# Designing an antibody against a DUF2620 family protein

The target is a DUF2620 family protein from Faecalibaculum rodentium, or possibly one domain of it.

Target sequence: MSFVAYQENENAALIEQYGNGQVEVKVMGDLQAAMALKNGEADYYFGSCQTGAGGALSMAIALNGMSKCIPVAMVGKVLDDAEIAQAIAEGKTAFGFVPESAASVIPVIMNELLK

The binder is an antibody Fv, with heavy and light chains each numbered sequentially.

Starting design: VH: QVQLVQSGAEVKKPGSSVKVSCKASGGSLSSHFLSWVRQAPGQGLEWMGWIHSSIGVTNYAQKFQGRVIITADESSNTAYMELNSLKSEDTAVYYCAKELLKVDYDSGNHIVLYLDIWGQGTMVTVSS VL: DIVLTQTPLSLPVSLGDQASISCRSSQSLLDSDGNTYVHWYLQKPGQSPKLLIYKISNRASGVPDRFSGSGSGTDFTLKISRVEAEDLGVYFCSQHSPDAQVTFGAGTKLELK

The site runs from a helical stretch around target Ser58, Ala62 and Met66, across a strand carrying Pro71, to Lys77, Glu90 and Lys92. All structures here are models, and every binding outcome is computed rather than measured.

## Heavy CDR3 and neighbouring loops

Q: Would changing heavy valine 112 to threonine make the binder better?

A: Probably not; predicted binding looks about the same. Both similarly sized side chains only graze target Met66, which may be why a hydroxyl is tolerated. Light Asp33 stops packing against target Glu90 at no evident cost. The starting design stays.

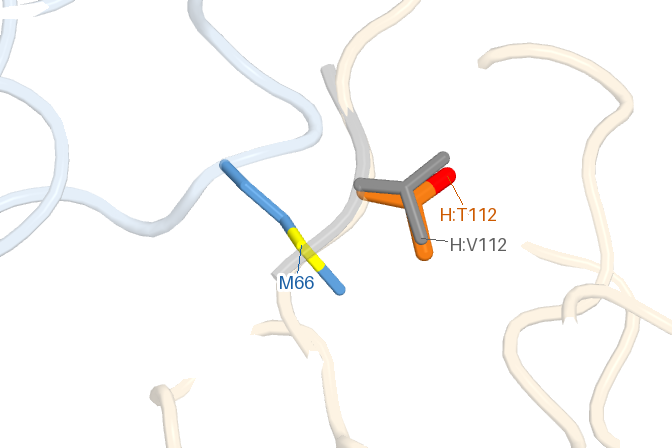
Heavy valine 112 to threonine beside target Met66, with the old side chain gray, the new one orange and target residues blue. These views use one predicted model apiece and draw its polar contacts as dashes; only those that persist from model to model count as bonds in the text.

Q: Does a candidate with heavy tyrosine 105 to tryptophan, heavy leucine 113 to glutamate and light aspartate 33 to arginine retain less affinity?

A: Yes, far less is predicted, and it cannot be placed reliably. Heavy Tyr105 had rested on target Met74 and Lys77, heavy Leu113 on target Met66, and light Asp33 had paired with target Lys92. Added bulk, a charge against methionine or the charge reversal could each contribute.

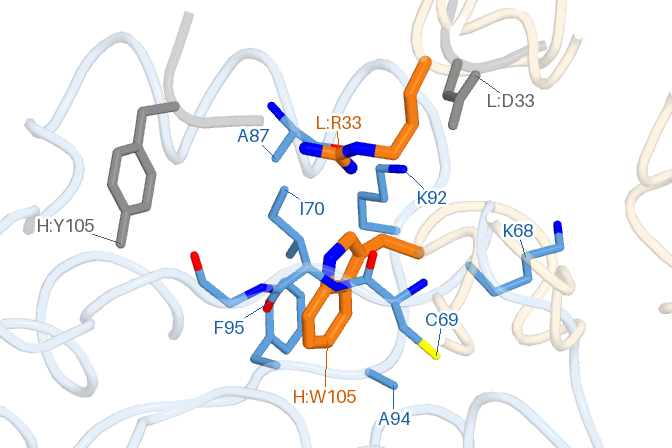
Light aspartate 33 to arginine and heavy tyrosine 105 to tryptophan, laid onto the earlier pose, with target Ile70, Pro71 and Lys92.

Q: What is the binding outcome of heavy phenylalanine 33 to tyrosine, heavy tyrosine 105 to leucine and light tyrosine 37 to histidine?

A: Impaired binding is predicted. Heavy Tyr33 gains hydrogen bonds to the backbone of target Ser58 and Ala62 but gives up packing on Ile61. The other two keep their partners, heavy Leu105 on target Met74 and Lys77, light His37 on target Met66. Heavy His110 loses its hydrogen bond to target Glu90, and light Asp33 sits near that like charge. No single cause stands out.

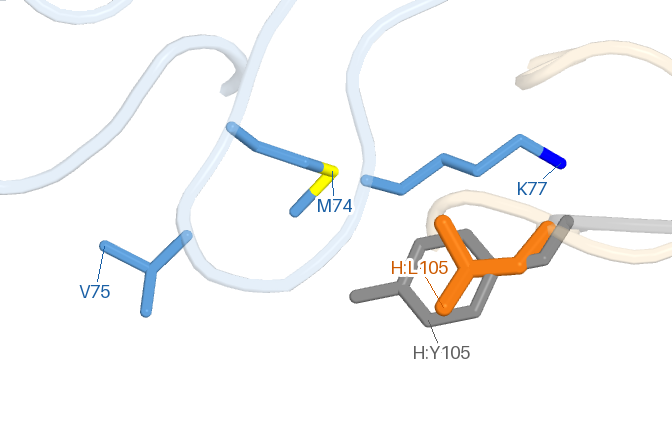
Heavy tyrosine 105 to leucine with target Met74, Val75 and Lys77.

Q: Up, down or flat: binding after heavy histidine 110 to tyrosine?

A: Far down, by prediction, with no dependable pose. The histidine had packed on target Ile70 and hydrogen-bonded to Glu90. Tyrosine's longer ring probably cannot reproduce that fit, even though it too can donate a hydrogen bond.

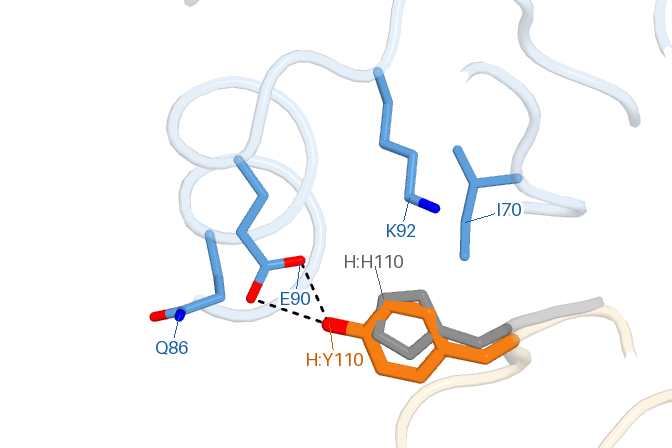
Heavy histidine 110 to tyrosine with target Ile70, Gln86, Glu90 and Lys92.

Q: Would heavy glycine 108 to proline with light glutamine 101 to serine improve the binder?

A: Probably not; predicted binding is much worse and the pose uncertain. The glycine only brushed target Ile70, Leu79 and Glu83, and the glutamine had no stable contact. Proline may forbid a backbone shape that heavy CDR3 needs, though the edits are not separated.

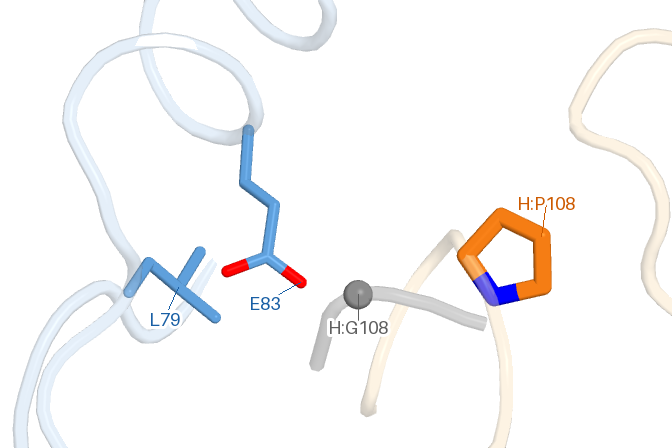
Heavy glycine 108 to proline with target Leu79 and Glu83.

## Light CDR1 and the heavy loops

Q: Does a candidate with heavy valine 112 to alanine, light serine 32 to arginine and light aspartate 33 to glycine lose affinity?

A: Yes, a large loss is predicted, and no clear placement emerges. The valine and serine had only skimmed target Met66 and Glu90 respectively, while the aspartate formed a salt bridge with target Lys92. This candidate alone cannot show which edit matters.

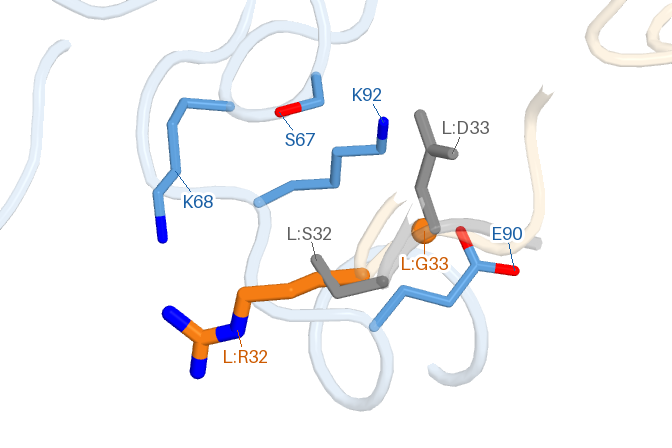
Light serine 32 to arginine and aspartate 33 to glycine, laid onto the earlier pose, with target Ser67, Lys68, Glu90 and Lys92.

Q: How does binding fare with heavy valine 57 to leucine and light aspartate 31 to glutamine?

A: It is predicted to weaken. Both positions had been marginal. Now heavy Leu57 packs on target Ala62 and Leu63, and light Gln31 packs on and hydrogen-bonds to target Ser67. Only light Asp33's packing on target Glu90 disappears, so the contacts leave the decline unexplained.

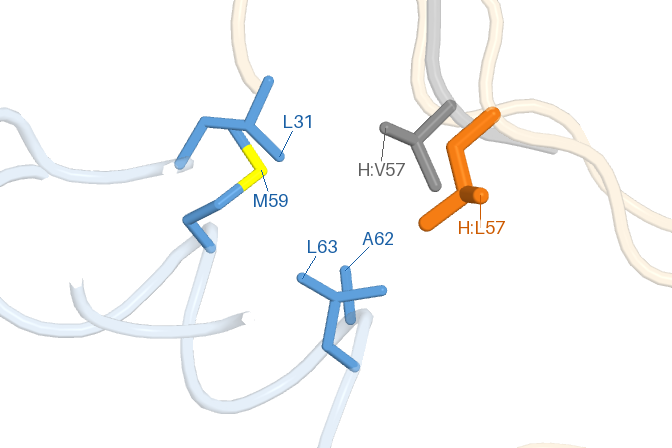
Heavy valine 57 to leucine with target Leu31, Met59, Ala62 and Leu63.

Q: Up, down or flat after heavy valine 103 to tyrosine and heavy asparagine 109 to tryptophan?

A: Sharply down in the model, which finds no trustworthy pose. The valine had lain against target Pro71 and Met74. The asparagine had hydrogen-bonded to the backbone of target Pro71 and packed on Pro71, Lys77 and Leu79. Two large rings may overcrowd this patch.

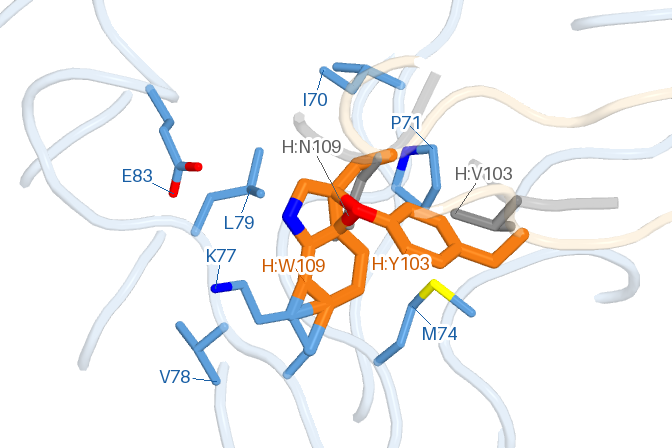
Heavy valine 103 to tyrosine and asparagine 109 to tryptophan with target Pro71, Met74, Lys77 and Leu79.

Q: Would heavy asparagine 109 to glutamine make a better binder?

A: Probably not; predicted binding is far worse. Glutamine keeps the backbone hydrogen bond and the contacts with target Lys77 and Leu79. It loses packing on target Pro71, as light Asp33 does on target Glu90. These small differences hardly explain the drop, but both replacements at heavy 109 are larger than asparagine, suggesting limited room.

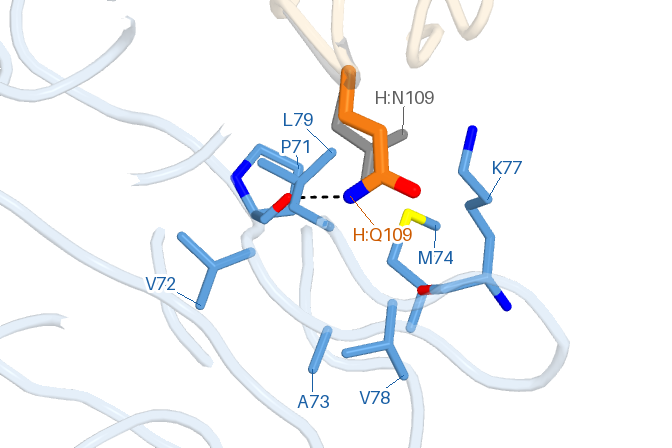
Heavy asparagine 109 to glutamine with target Pro71, Met74, Lys77 and Leu79.

Q: Does light aspartate 33 to glycine, alone, retain less affinity than the best design so far?

A: No, predicted affinity is about the same. The salt bridge to target Lys92 goes, and packing on Glu90 fades to a graze. That bridge therefore seems dispensable, and the earlier loss involving this glycine probably reflects the accompanying edits or their combination. The starting design still stands.

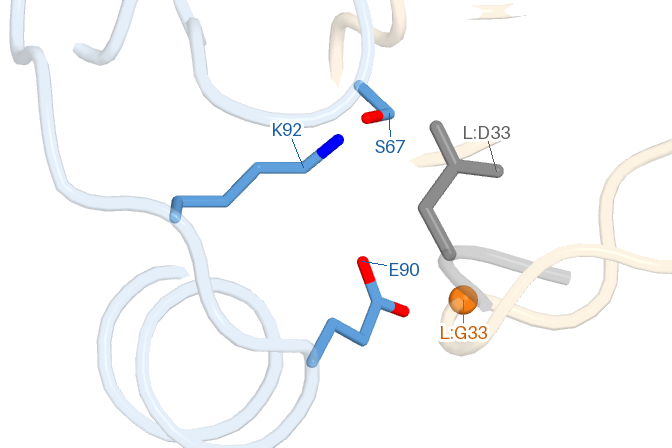
Light aspartate 33 to glycine with target Ser67, Glu90 and Lys92.

## The light CDR3 side

Q: What is the binding outcome of light proline 98 to phenylalanine with light alanine 100 to serine?

A: Improved binding is predicted, and both edits carry forward. The proline had skirted target Asn64, Gly65 and Ser67. The phenylalanine makes no lasting contact, and the serine, previously an alanine out of contact, just reaches target Gly65. Contacts do not explain the gain; removing proline may let the loop resettle.

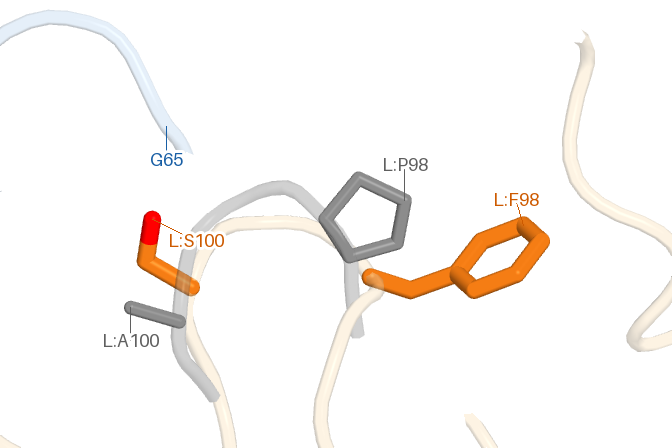
Light proline 98 to phenylalanine and alanine 100 to serine near target Gly65, with the old binder laid onto the new pose.

Q: Up, down or flat after light valine 102 to threonine?

A: Far up, as modelled, making this the best design so far. Neither residue holds a contact with the target, so the effect appears indirect. Heavy Ile55 gains packing on target Leu63, heavy Val57 on target Ala62, and light Phe98 on target Ile61. Heavy Asn109 stops packing on target Pro71, and light Asp33 loses its salt bridge. A closer fit against the hydrophobic helix plausibly outweighs those losses.

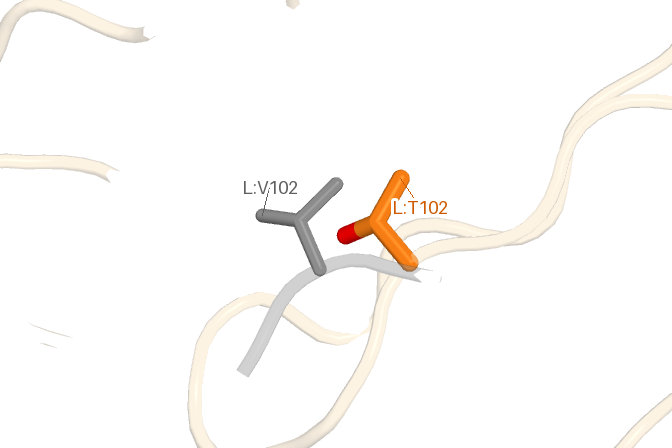
Light valine 102 to threonine, with no target residue near enough to draw.

Q: Would light aspartate 33 to glutamate, light valine 38 to leucine and light serine 97 to asparagine help?

A: Probably, yes; predicted binding improves and all three edits are kept. The longer glutamate restores the salt bridge to target Lys92 and packs on Glu90, despite their like charges. Light 38 remains out of contact, and light 97 loses a faint touch on target Met66. The bridge may help, but glycine was tolerated there and no edit is isolated.

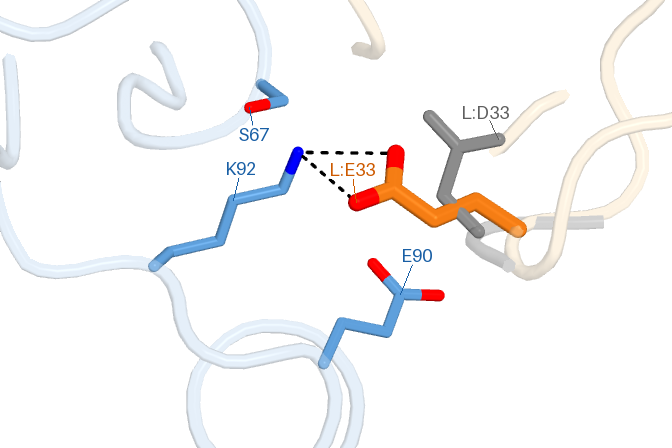
Light aspartate 33 to glutamate with target Ser67, Glu90 and Lys92.

## Around target Ser58, Met66 and Lys77

Q: Does a candidate with heavy leucine 113 to glycine and light aspartate 99 to glutamate retain less affinity?

A: Yes, far less is expected, and its placement is uncertain. The leucine had packed on target Met66. The aspartate had nestled against target Gly65 and Met66, hydrogen-bonding to the backbone of Met66 and Ser67 and to Ser67's side chain. Removing hydrophobic cover or lengthening the acid could each disrupt this region.

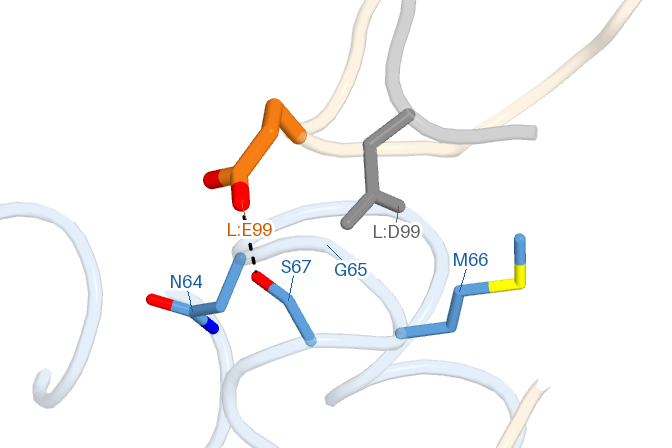
Light aspartate 99 to glutamate with target Asn64, Gly65, Met66 and Ser67.

Q: How does binding fare with heavy histidine 52 to asparagine and heavy leucine 113 to isoleucine?

A: It is predicted to weaken. Asparagine preserves the hydrogen bond to target Ser58 and packing on Ala62, but loses the ring's contact with Met59. Isoleucine, like leucine, meets target Met66. Either the lost packing or the altered branching could be responsible.

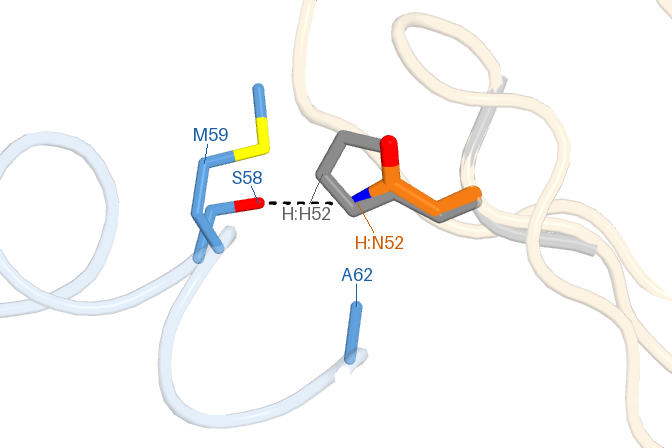
Heavy histidine 52 to asparagine with target Ser58, Met59 and Ala62.

Q: Up, down or flat after heavy tyrosine 105 to phenylalanine and light aspartate 99 to serine?

A: Down, the model predicts. The phenylalanine keeps target Lys77 but trades Met74 for Gly76. The serine retains only the hydrogen bond to target Met66's backbone, and heavy Val57 leaves target Ala62 and Leu63. The thinner hydrogen-bond network is a plausible cause, though not an isolated one.

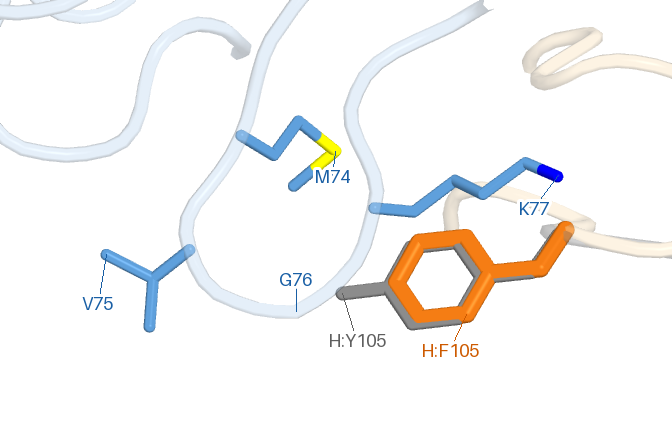
Heavy tyrosine 105 to phenylalanine with target Met74, Gly76 and Lys77.

Q: Would heavy serine 31 to histidine, heavy phenylalanine 33 to leucine and heavy tyrosine 105 to leucine improve the binder?

A: Probably not; predicted binding is far worse, with no convincing pose. The serine's backbone had hydrogen-bonded to target Ser58, the phenylalanine had covered target Ile61 and Ala62, and the tyrosine target Met74 and Lys77. Losing two aromatic surfaces may matter, but the histidine could also contribute.

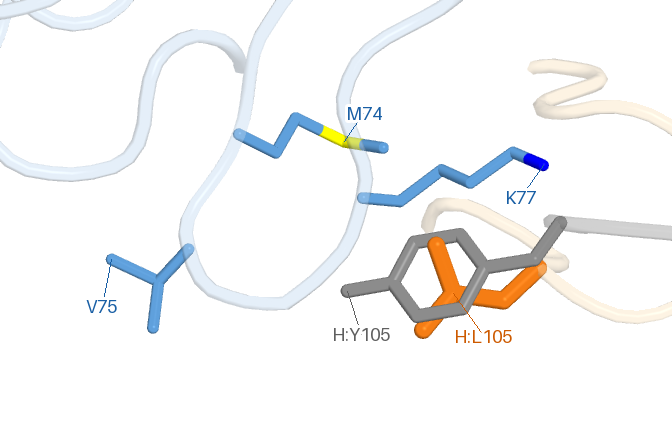
Heavy tyrosine 105 to leucine with target Met74, Val75 and Lys77.

## What this target wants

The best design overall keeps the original heavy chain and carries light Glu33, Leu38, Asn97, Phe98, Ser100 and Thr102. It is predicted to bind far better than the starting design, with a confidently modelled interface.

Final design: VH: QVQLVQSGAEVKKPGSSVKVSCKASGGSLSSHFLSWVRQAPGQGLEWMGWIHSSIGVTNYAQKFQGRVIITADESSNTAYMELNSLKSEDTAVYYCAKELLKVDYDSGNHIVLYLDIWGQGTMVTVSS VL: DIVLTQTPLSLPVSLGDQASISCRSSQSLLDSEGNTYLHWYLQKPGQSPKLLIYKISNRASGVPDRFSGSGSGTDFTLKISRVEAEDLGVYFCSQHNFDSQTTFGAGTKLELK

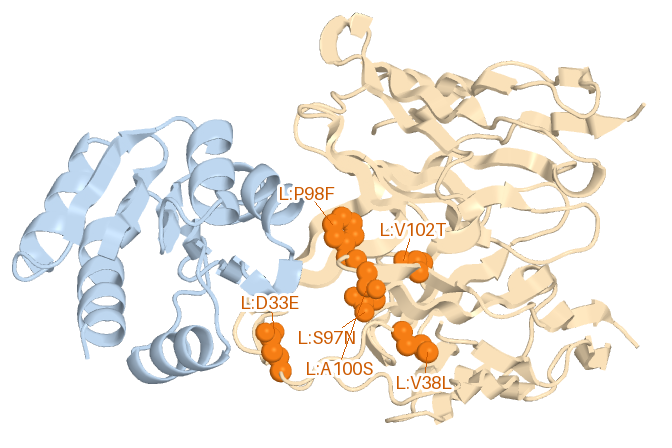
The final complex, target pale blue and binder pale orange, with side chains that differ from the start as orange spheres.

The predictions favor hydrophobic cover from target Met59 to Met66, supplied by heavy Phe33, Ile55, Val57, Ile111 and Leu113 and light Tyr37 and Phe98. Heavy Val103 and Tyr105 extend it across target Pro71, Met74 and Lys77. Light Thr102 appears to support the fit indirectly.

They also favor polar side chains of the right reach: heavy His52 for target Ser58, heavy Asn109 for the target Pro71 backbone, heavy His110 for target Glu90, and light Asp99 for target Met66 and Ser67. An acid at light 33 can pair with target Lys92 but seems optional.

The clearest things to avoid are glutamine at heavy 109 and tyrosine at heavy 110, each predicted to be very costly alone. Combined edits also caution against proline at heavy 108, replacing heavy Phe33, Tyr105 or Leu113, and resizing light Asp99.